# Mutating an antibody against a helix-turn-helix domain protein

The target is a helix-turn-helix domain protein from Planctomyces sp. SH-PL14.

Target sequence: MNMKSIHQTPPATHADTHSAADLAKRIGISLRQVRRMDADGTLPQPVRFGKLKRWTRLSIDAWLAAGCPKRKPGKATTQSA

Starting antibody Fv, each chain numbered sequentially: VH: QVQLVQSGAEVKKPGSSVKVSCKASGGTVNSQPTSWVRQAPGQGLEWMGWILPKIKIANYAQKFQGRVIITADESSNTAYMELNSLKSEDTAVYYCAKVNPHKFKGPPDGFTFAFDIWGQGTMVTVSS VL: DIVLTQTPLSLPVSLGDQASISCRSSQSLVLDIGTNNLHWYLQKPGQSPKLLIYKAKYPYSGVPDRFSGSGSGTDFTLKISRVEAEDLGVYFCSQLLALPQLTFGAGTKLELK

Backbone model:
């Protein structure tokens, strides 16, 4: 089993994360829906790069594979836009 | 042994609507995305849209936007595709398809829309 | 939109031949997430499509060793080392790089000479 060699993209300029816009494009929903789903805990926990929220590709892949479970209570406090 | 069983063939007049059902049985894939794909006679495969049944978010191919409604009833493990304002060019076999992520080899954390579970197809004939 | 171009559209063979089917993407499929999200299906007459190869090179469960997939970026190949009668039918590639555009190639019909 080739564990992770294919995730090591040589001299790629891409980050291994999605912005909210990248995620919206990938799963075919509006940016507004992505922000709502983050606020209500529908999306996996984001990571932060300074002030920016991003979602790792691994977390989104795992989330899709698991049938889009809501994340655990306690950290899902909404940030209304 | 996850199976997708679709409703039976239909003959429709132009301008009417059709609603095809796709019932999942067995396994853990009932919450996974359900896609709808059609195939006109003698032609290739055409993706219509998908639904994430657990969170009830549907996404449609641009060609079908405004004419197709994809829904799911999680309690009955059934997805539905309704196509409105039917035309003769909508004559096709309509398939539902799903992913069972536990059946794949390779990177353990990668999800993909590689449909390994397909319904038997539902022929919809649109004629006057 | 991403276009998948399959060649040839018809591939006449004799049983036991090696067969090679190409799928070319109008855009690179080797980007960040979903790199090589190209899949191969076989549809036999009167049947639903069946998954053969996912993520360009991984055989699906139960797929015989004579099937292999290769390629990266824009050029992908499905090979059958020795064609058997059960392999006849139409082969489709598919991709999902950007929604709402999950697309299929037009298909390659593998048929007896």
């Amino acid at each position: 089993m080739n564990m992770k060699s294919i995730h090591q993209t040589p001299p790629a300029t891409h980050a291994d994360t999605h912005s909210a816009a990248d995620l919206a494009k990938r799963i075919g929903i509006s940016l507004r829906q992505v922000r709502r789903m983050d606020a209500d805990g529908t999306l996996p926990q984001p990571v932060r790069f300074g002030k920016l929220k991003r979602w790792t590709r691994l977390s989104i892949d795992a989330w899709l594979a698991a049938g889009c479970p809501k994340r655990k209570p306690g950290k899902a406090t909404t940030q209304s836009a | 042994q996850v199976q997708l069983v679709q409703s039976g063939a239909e003959v429709k007049k132009p301008g009417s609507s059709v609603k095809v059902s796709c019932k999942a049985s067995g396994g853990t894939v009932n919450s996974q995305p359900t896609s709808w794909v059609r195939q006109a006679p003698g032609q290739g495969l055409e993706w219509m849209g998908w639904i994430l049944p657990k969170i009830k978010i549907a996404n449609y191919a641009q060609k079908f936007q405004g004419r197709v409604i994809i829904t799911a009833d999680e309690s009955s493990n059934t997805a539905y595709m309704e196509l409105n304002s039917l035309k003769s060019e909508d004559t096709a076999v309509y398939y539902c398809a799903k992913v069972n992520p536990h059946k794949f080899k390779g990177p353990p954390d990668g999800f993909t829309f590689a449909f390994d579970i397909w319904g038997q197809g539902t022929m919809v004939t649109v004629s006057s | 939109d991403i276009v998948l171009t399959q060649t040839p559209l018809s591939l006449p063979v004799s049983l036991g031949d090696q067969a090679s089917i190409s799928c070319r993407s109008s855009q690179s499929l080797v980007l960040d997430i979903g790199t090589n999200n190209l899949h191969w299906y076989l549809q036999k007459p009167g049947q639903s499509p069946k998954l053969l190869i996912y993520k360009a090179k991984y055989p699906y469960s139960g797929v015989p060793d004579r099937f292999s997939g290769s390629g990266s970026g824009t050029d992908f190949t499905l090979k059958i080392s020795r064609v058997e009668a059960e392999d006849l039918g139409v082969y489709f590639c598919s991709q999902l790089l950007a929604l709402p555009q999950l697309t299929f190639g037009a298909g390659t019909k593998l048929e007896l000479k």

All structures and outcomes here are computed predictions, not measurements.

## Round 1

Problem: Does light-chain A98->Q raise, lower or preserve predicted binding?

Solution: It raises it, and Q98 joins the baseline. In CDR-L3, both residues lie against target K25. Glutamine's longer, polar side chain may suit that lysine better, though no new contact explains the gain.

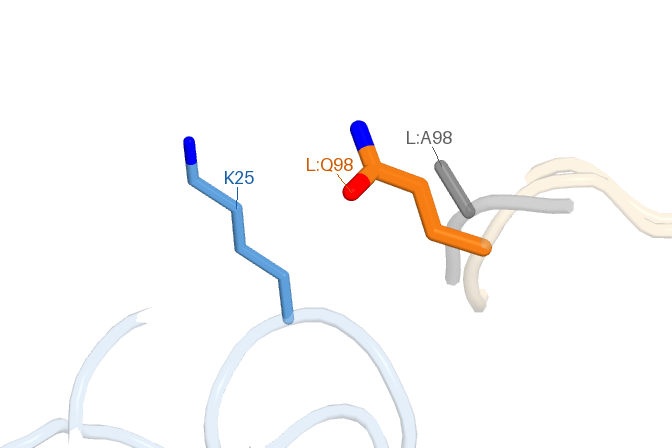
Light-chain A98->Q beside target K25, with the old side chain gray, the new orange and the target blue. Dashes in these pictures mark polar contacts in a single prediction; the text follows the consensus of the predictions, so the two can differ.

## Round 2

Problem: If we introduce heavy-chain P33->S + I55->W + G110->E, should we expect improvement?

Solution: No, expect a large decline. I55 in CDR-H2 nestles against target T42, W63 and C68, G110 grazes target D61, and P33 makes no lasting contact. The variant cannot be placed reliably. Tryptophan may crowd the patch, or glutamate repel D61.

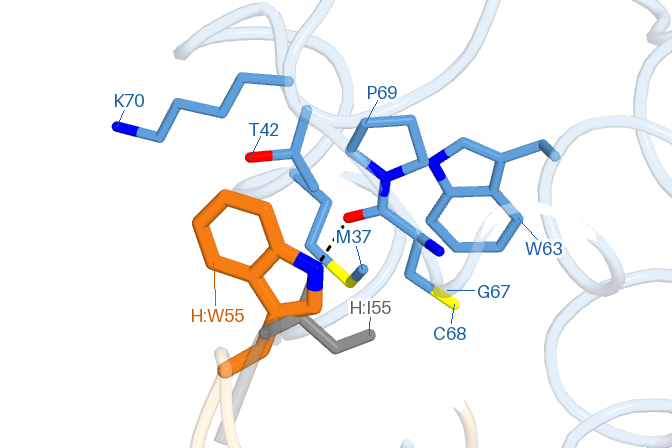
Heavy-chain I55->W near target T42, W63 and C68.

## Round 3

Problem: Is predicted complex formation favored or disfavored by heavy-chain K54->L + I57->V + light-chain L99->I?

Solution: Disfavored. Heavy-chain K54 brushes target G67 and C68, and I57 covers target I29 and M37, while light-chain L99 meets target I27. The variant's position is uncertain. Shortening or rebranching these nonpolar side chains may loosen the fit.

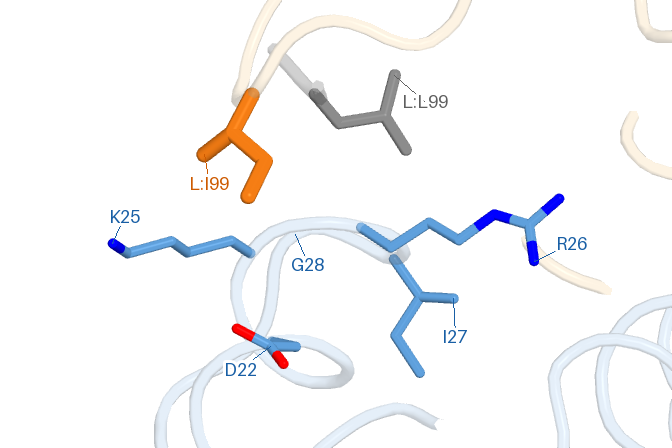
Light-chain L99->I, overlaid on the earlier pose, near target R26 and I27.

## Round 4

Problem: Does heavy-chain S31->T + L52->K + P101->K raise, lower or preserve predicted binding?

Solution: It lowers it sharply. S31 rests against target G67, L52 against target L64 and C68, and P101 against target A65. No dependable pose emerges, plausibly because the lysines bring charge onto nonpolar surface.

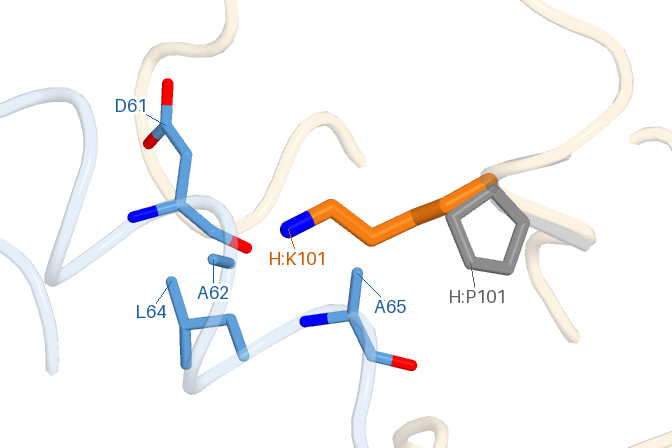
Heavy-chain P101->K, overlaid on the earlier pose, near target L64 and A65.

## Round 5

Problem: Should we expect heavy-chain I55->V + G110->A to improve the binder?

Solution: No, expect a decline. Valine keeps target T42 and C68 but loses W63, suggesting that isoleucine's extra carbon matters. A110 skims target L64 and A65 instead of D61. The binder shifts, separating heavy-chain F111 from target A65 and light-chain Q98 from target K25. Either mutation could be responsible.

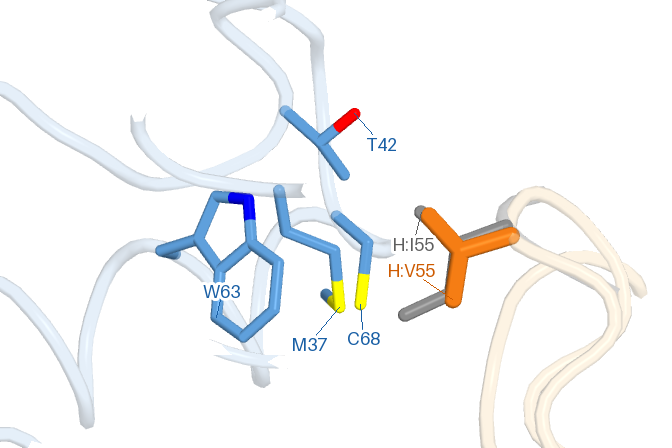
Heavy-chain I55->V near target T42, W63 and C68.

## Round 6

Problem: Does heavy-chain P108->M favor or disfavor the modelled complex?

Solution: It disfavors it. This CDR-H3 proline leans on target R57, whereas the methionine variant has no reliable placement. Proline's rigid ring may hold the loop in shape.

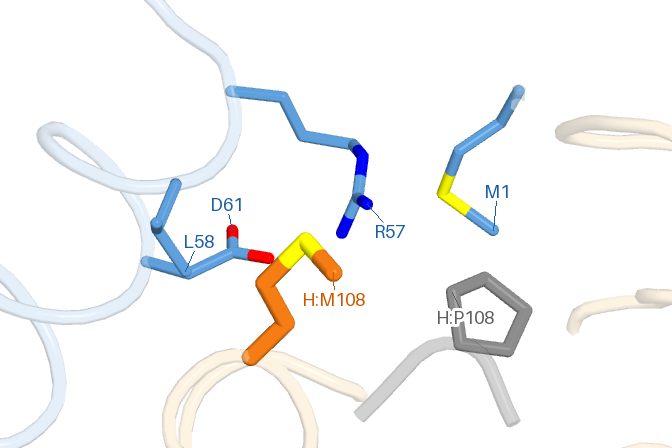
Heavy-chain P108->M, overlaid on the earlier pose, near target R57, L58 and D61.

## Round 7

Problem: Does heavy-chain N59->H raise, lower or preserve predicted binding?

Solution: It lowers it greatly. N59 in CDR-H2 hydrogen-bonds to the backbone of target I27 and sits against G28. With histidine the pose is uncertain, perhaps because its ring cannot match the compact amide's geometry.

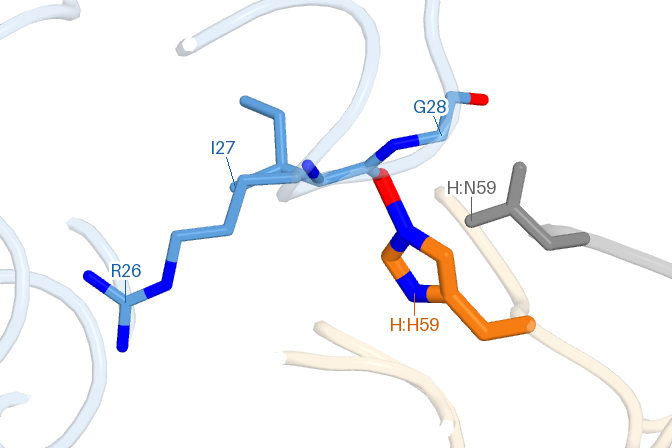
Heavy-chain N59->H near target I27 and G28.

## Round 8

Problem: If we introduce heavy-chain F111->S, should we expect improvement?

Solution: No, expect no meaningful change, so F111 stays. It covers target D61, L64 and A65, and its backbone hydrogen-bonds to D61. Serine makes no lasting contact. The binder shifts, parting heavy-chain I55 from target T42 and light-chain Q98 from target K25, but heavy-chain T112 reaches target A65, possibly compensating.

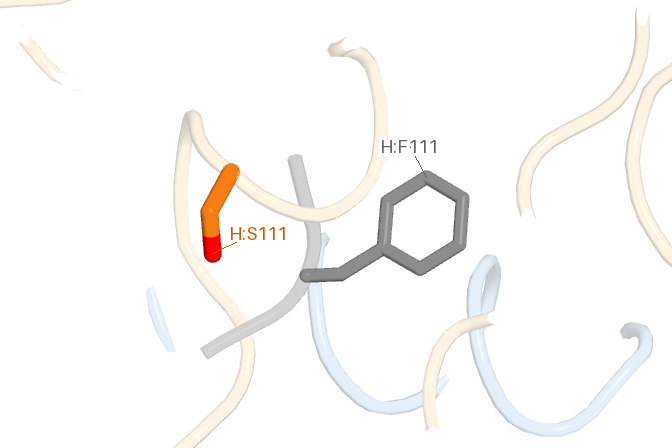
Heavy-chain F111->S, with the old binder overlaid on the new pose and no target residue close enough to draw.

## Round 9

Problem: Is predicted complex formation favored or disfavored by heavy-chain P101->M?

Solution: Disfavored. P101 in CDR-H3 sits against target A65, and the variant cannot be positioned with confidence. Methionine is also nonpolar, so proline's compactness or rigidity probably matters.

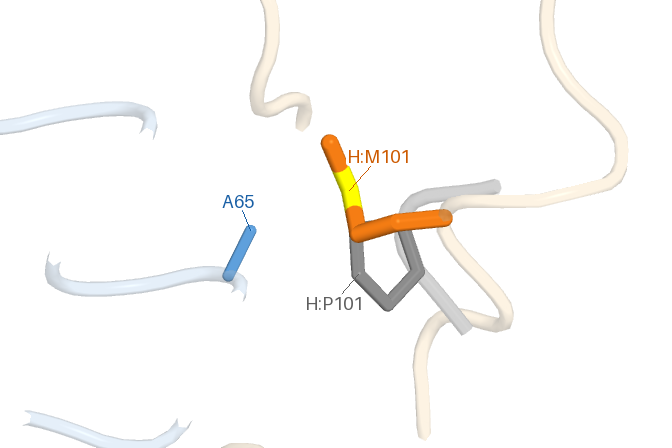
Heavy-chain P101->M beside target A65.

## Round 10

Problem: Does heavy-chain K54->R + light-chain D32->S raise, lower or preserve predicted binding?

Solution: It raises it, and both mutations join the baseline. Where heavy-chain K54 only brushes target G67 and C68, arginine hydrogen-bonds to the G67 backbone and lies against P69. Light-chain S32 grazes target R57, where D32 has no stable contact, and heavy-chain Q32 settles against target A65. Arginine's reach may help, but it is not tested alone.

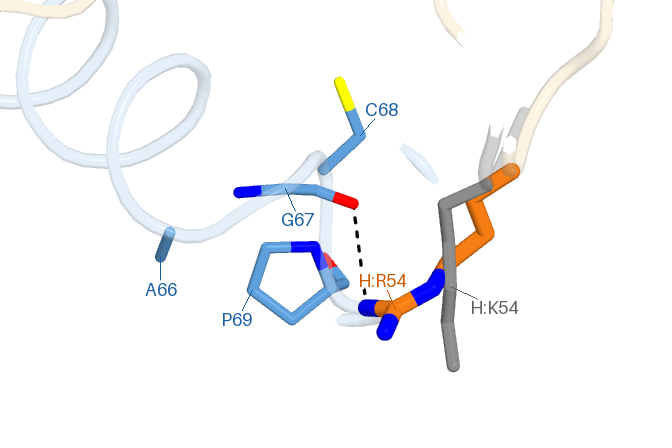
Heavy-chain K54->R near target G67, C68 and P69.

## Round 11

Problem: Should we expect heavy-chain I55->K + D109->M + F111->Y to improve the binder?

Solution: No, expect a steep decline. I55 contacts target W63 and C68, D109 sits against the like-charged target D61, and F111 meets target R26 and L64. The variant finds no trustworthy pose. Lysine on a nonpolar patch may outweigh any relief of repulsion.

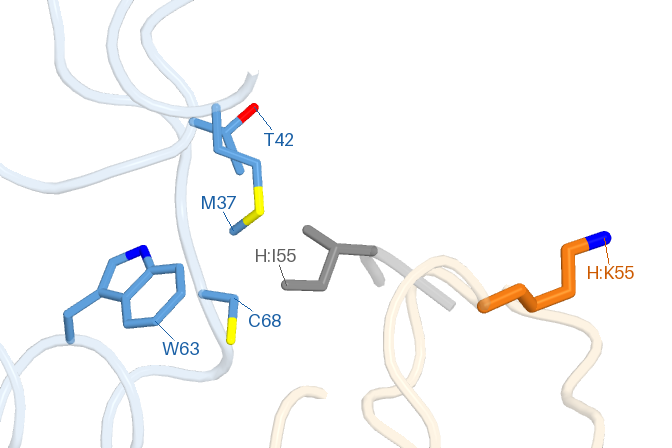
Heavy-chain I55->K, overlaid on the earlier pose, near target W63 and C68.

## Round 12

Problem: Is the modelled complex favored or disfavored by heavy-chain T112->V + light-chain L31->Y + L99->E?

Solution: Strongly favored, and all three join the baseline. Neither heavy-chain T112 nor light-chain L31 holds a steady contact. Nonpolar V112, however, fits against target D61, L64 and A65. In CDR-L1, Y31 lays its ring against target R57 and D61 and hydrogen-bonds to R26 and D61. Light-chain E99 gives up target I27 and skims K25.

Heavy-chain P108 gains target D61 and A62, and the G110 backbone hydrogen-bonds to D61, while N59 leaves target G28. The closer fit around D61 probably drives the gain, though no mutation is isolated.

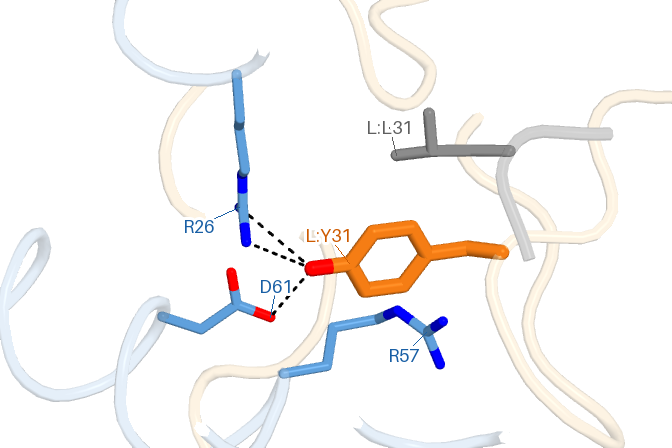
Light-chain L31->Y near target R26, R57 and D61.

## Round 13

Problem: Does heavy-chain Q32->L raise, lower or preserve predicted binding?

Solution: It roughly preserves it, so Q32 stays. In CDR-H1, leucine still touches target A65 but lacks glutamine's hydrogen bond to that backbone. Heavy-chain G110 and V112 also lose their links to target D61. The contacts do not explain why this costs so little.

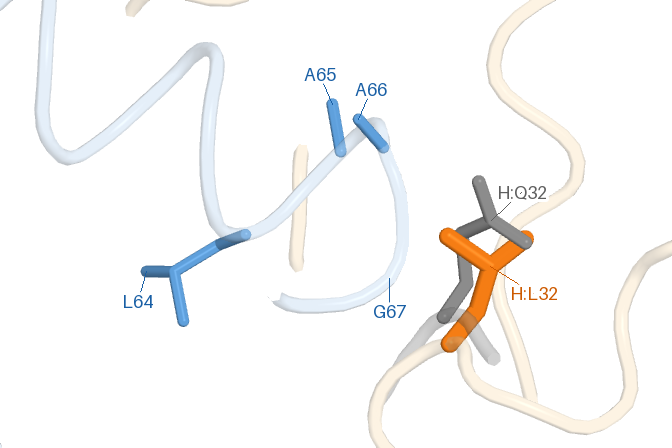
Heavy-chain Q32->L beside target A65.

## Round 14

Problem: If we introduce heavy-chain D109->K, should we expect improvement?

Solution: No, expect a decline. D109 grazes target L58 and D61, but lysine forms no salt bridge or other lasting contact. Heavy-chain P108 loses target L58, D61 and A62, while F111 gains D61, L64 and A65, suggesting an unhelpful rearrangement of CDR-H3.

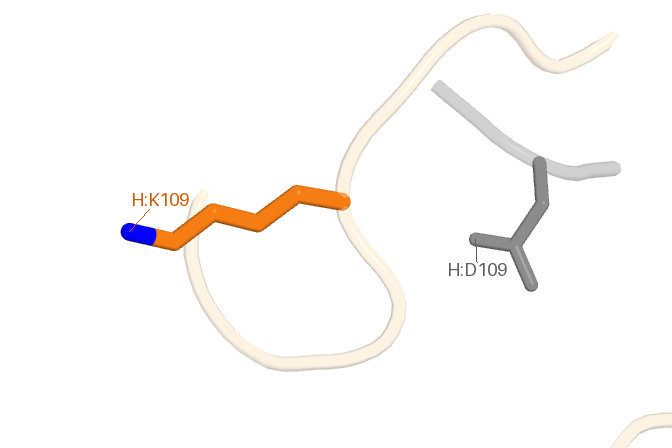
Heavy-chain D109->K, with the old binder overlaid on the new pose and no target residue close enough to draw.

## Round 15

Problem: Is predicted complex formation favored or disfavored by heavy-chain P101->L + D109->N?

Solution: Disfavored. Leucine still meets target A65, and asparagine brushes target L58 and D61 as aspartate does. These contacts leave the decline unexplained, though losing proline's rigidity would fit round 9.

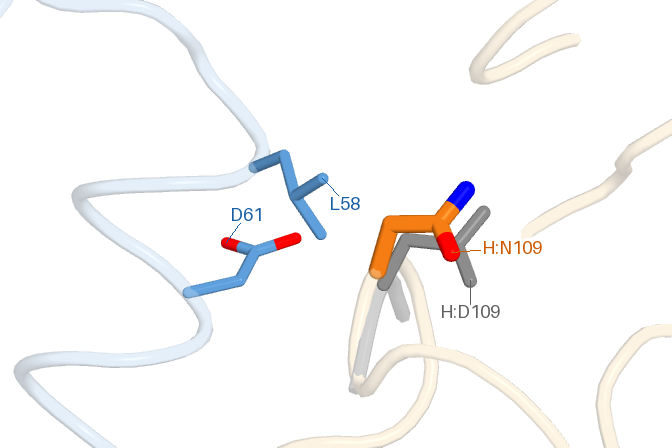
Heavy-chain D109->N near target L58 and D61.

## What the predictions favor

The best design, from round 12, carries heavy-chain K54->R + T112->V and light-chain L31->Y + D32->S + A98->Q + L99->E. It is predicted to be far better than the start, with a moderately confident interface.

Final sequence: VH: QVQLVQSGAEVKKPGSSVKVSCKASGGTVNSQPTSWVRQAPGQGLEWMGWILPRIKIANYAQKFQGRVIITADESSNTAYMELNSLKSEDTAVYYCAKVNPHKFKGPPDGFVFAFDIWGQGTMVTVSS VL: DIVLTQTPLSLPVSLGDQASISCRSSQSLVYSIGTNNLHWYLQKPGQSPKLLIYKAKYPYSGVPDRFSGSGSGTDFTLKISRVEAEDLGVYFCSQLLQEPQLTFGAGTKLELK

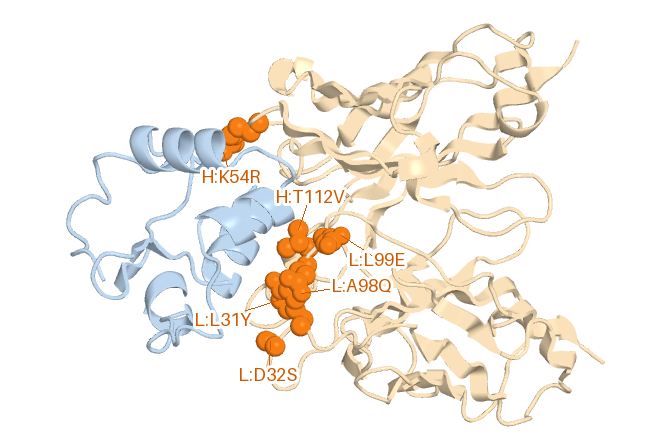
The final complex, with the target pale blue, the binder pale orange and the mutated side chains as orange spheres.

The predictions favor aliphatic side chains at heavy-chain L52, I55, I57 and V112, covering target I29, M37, W63, L64, A65 and C68. Around target D61, they favor a hydrogen-bonding aromatic at light-chain Y31 and a backbone hydrogen bond from heavy-chain G110. They also favor rigid prolines at heavy-chain P101 and P108 and a small amide at N59 for the target I27 backbone.

Avoid replacing those prolines, enlarging heavy-chain N59 to histidine or making D109 a lysine. Resizing heavy-chain I55 or putting charge on the nonpolar patch also looks unfavorable, although that evidence comes only from combined mutations.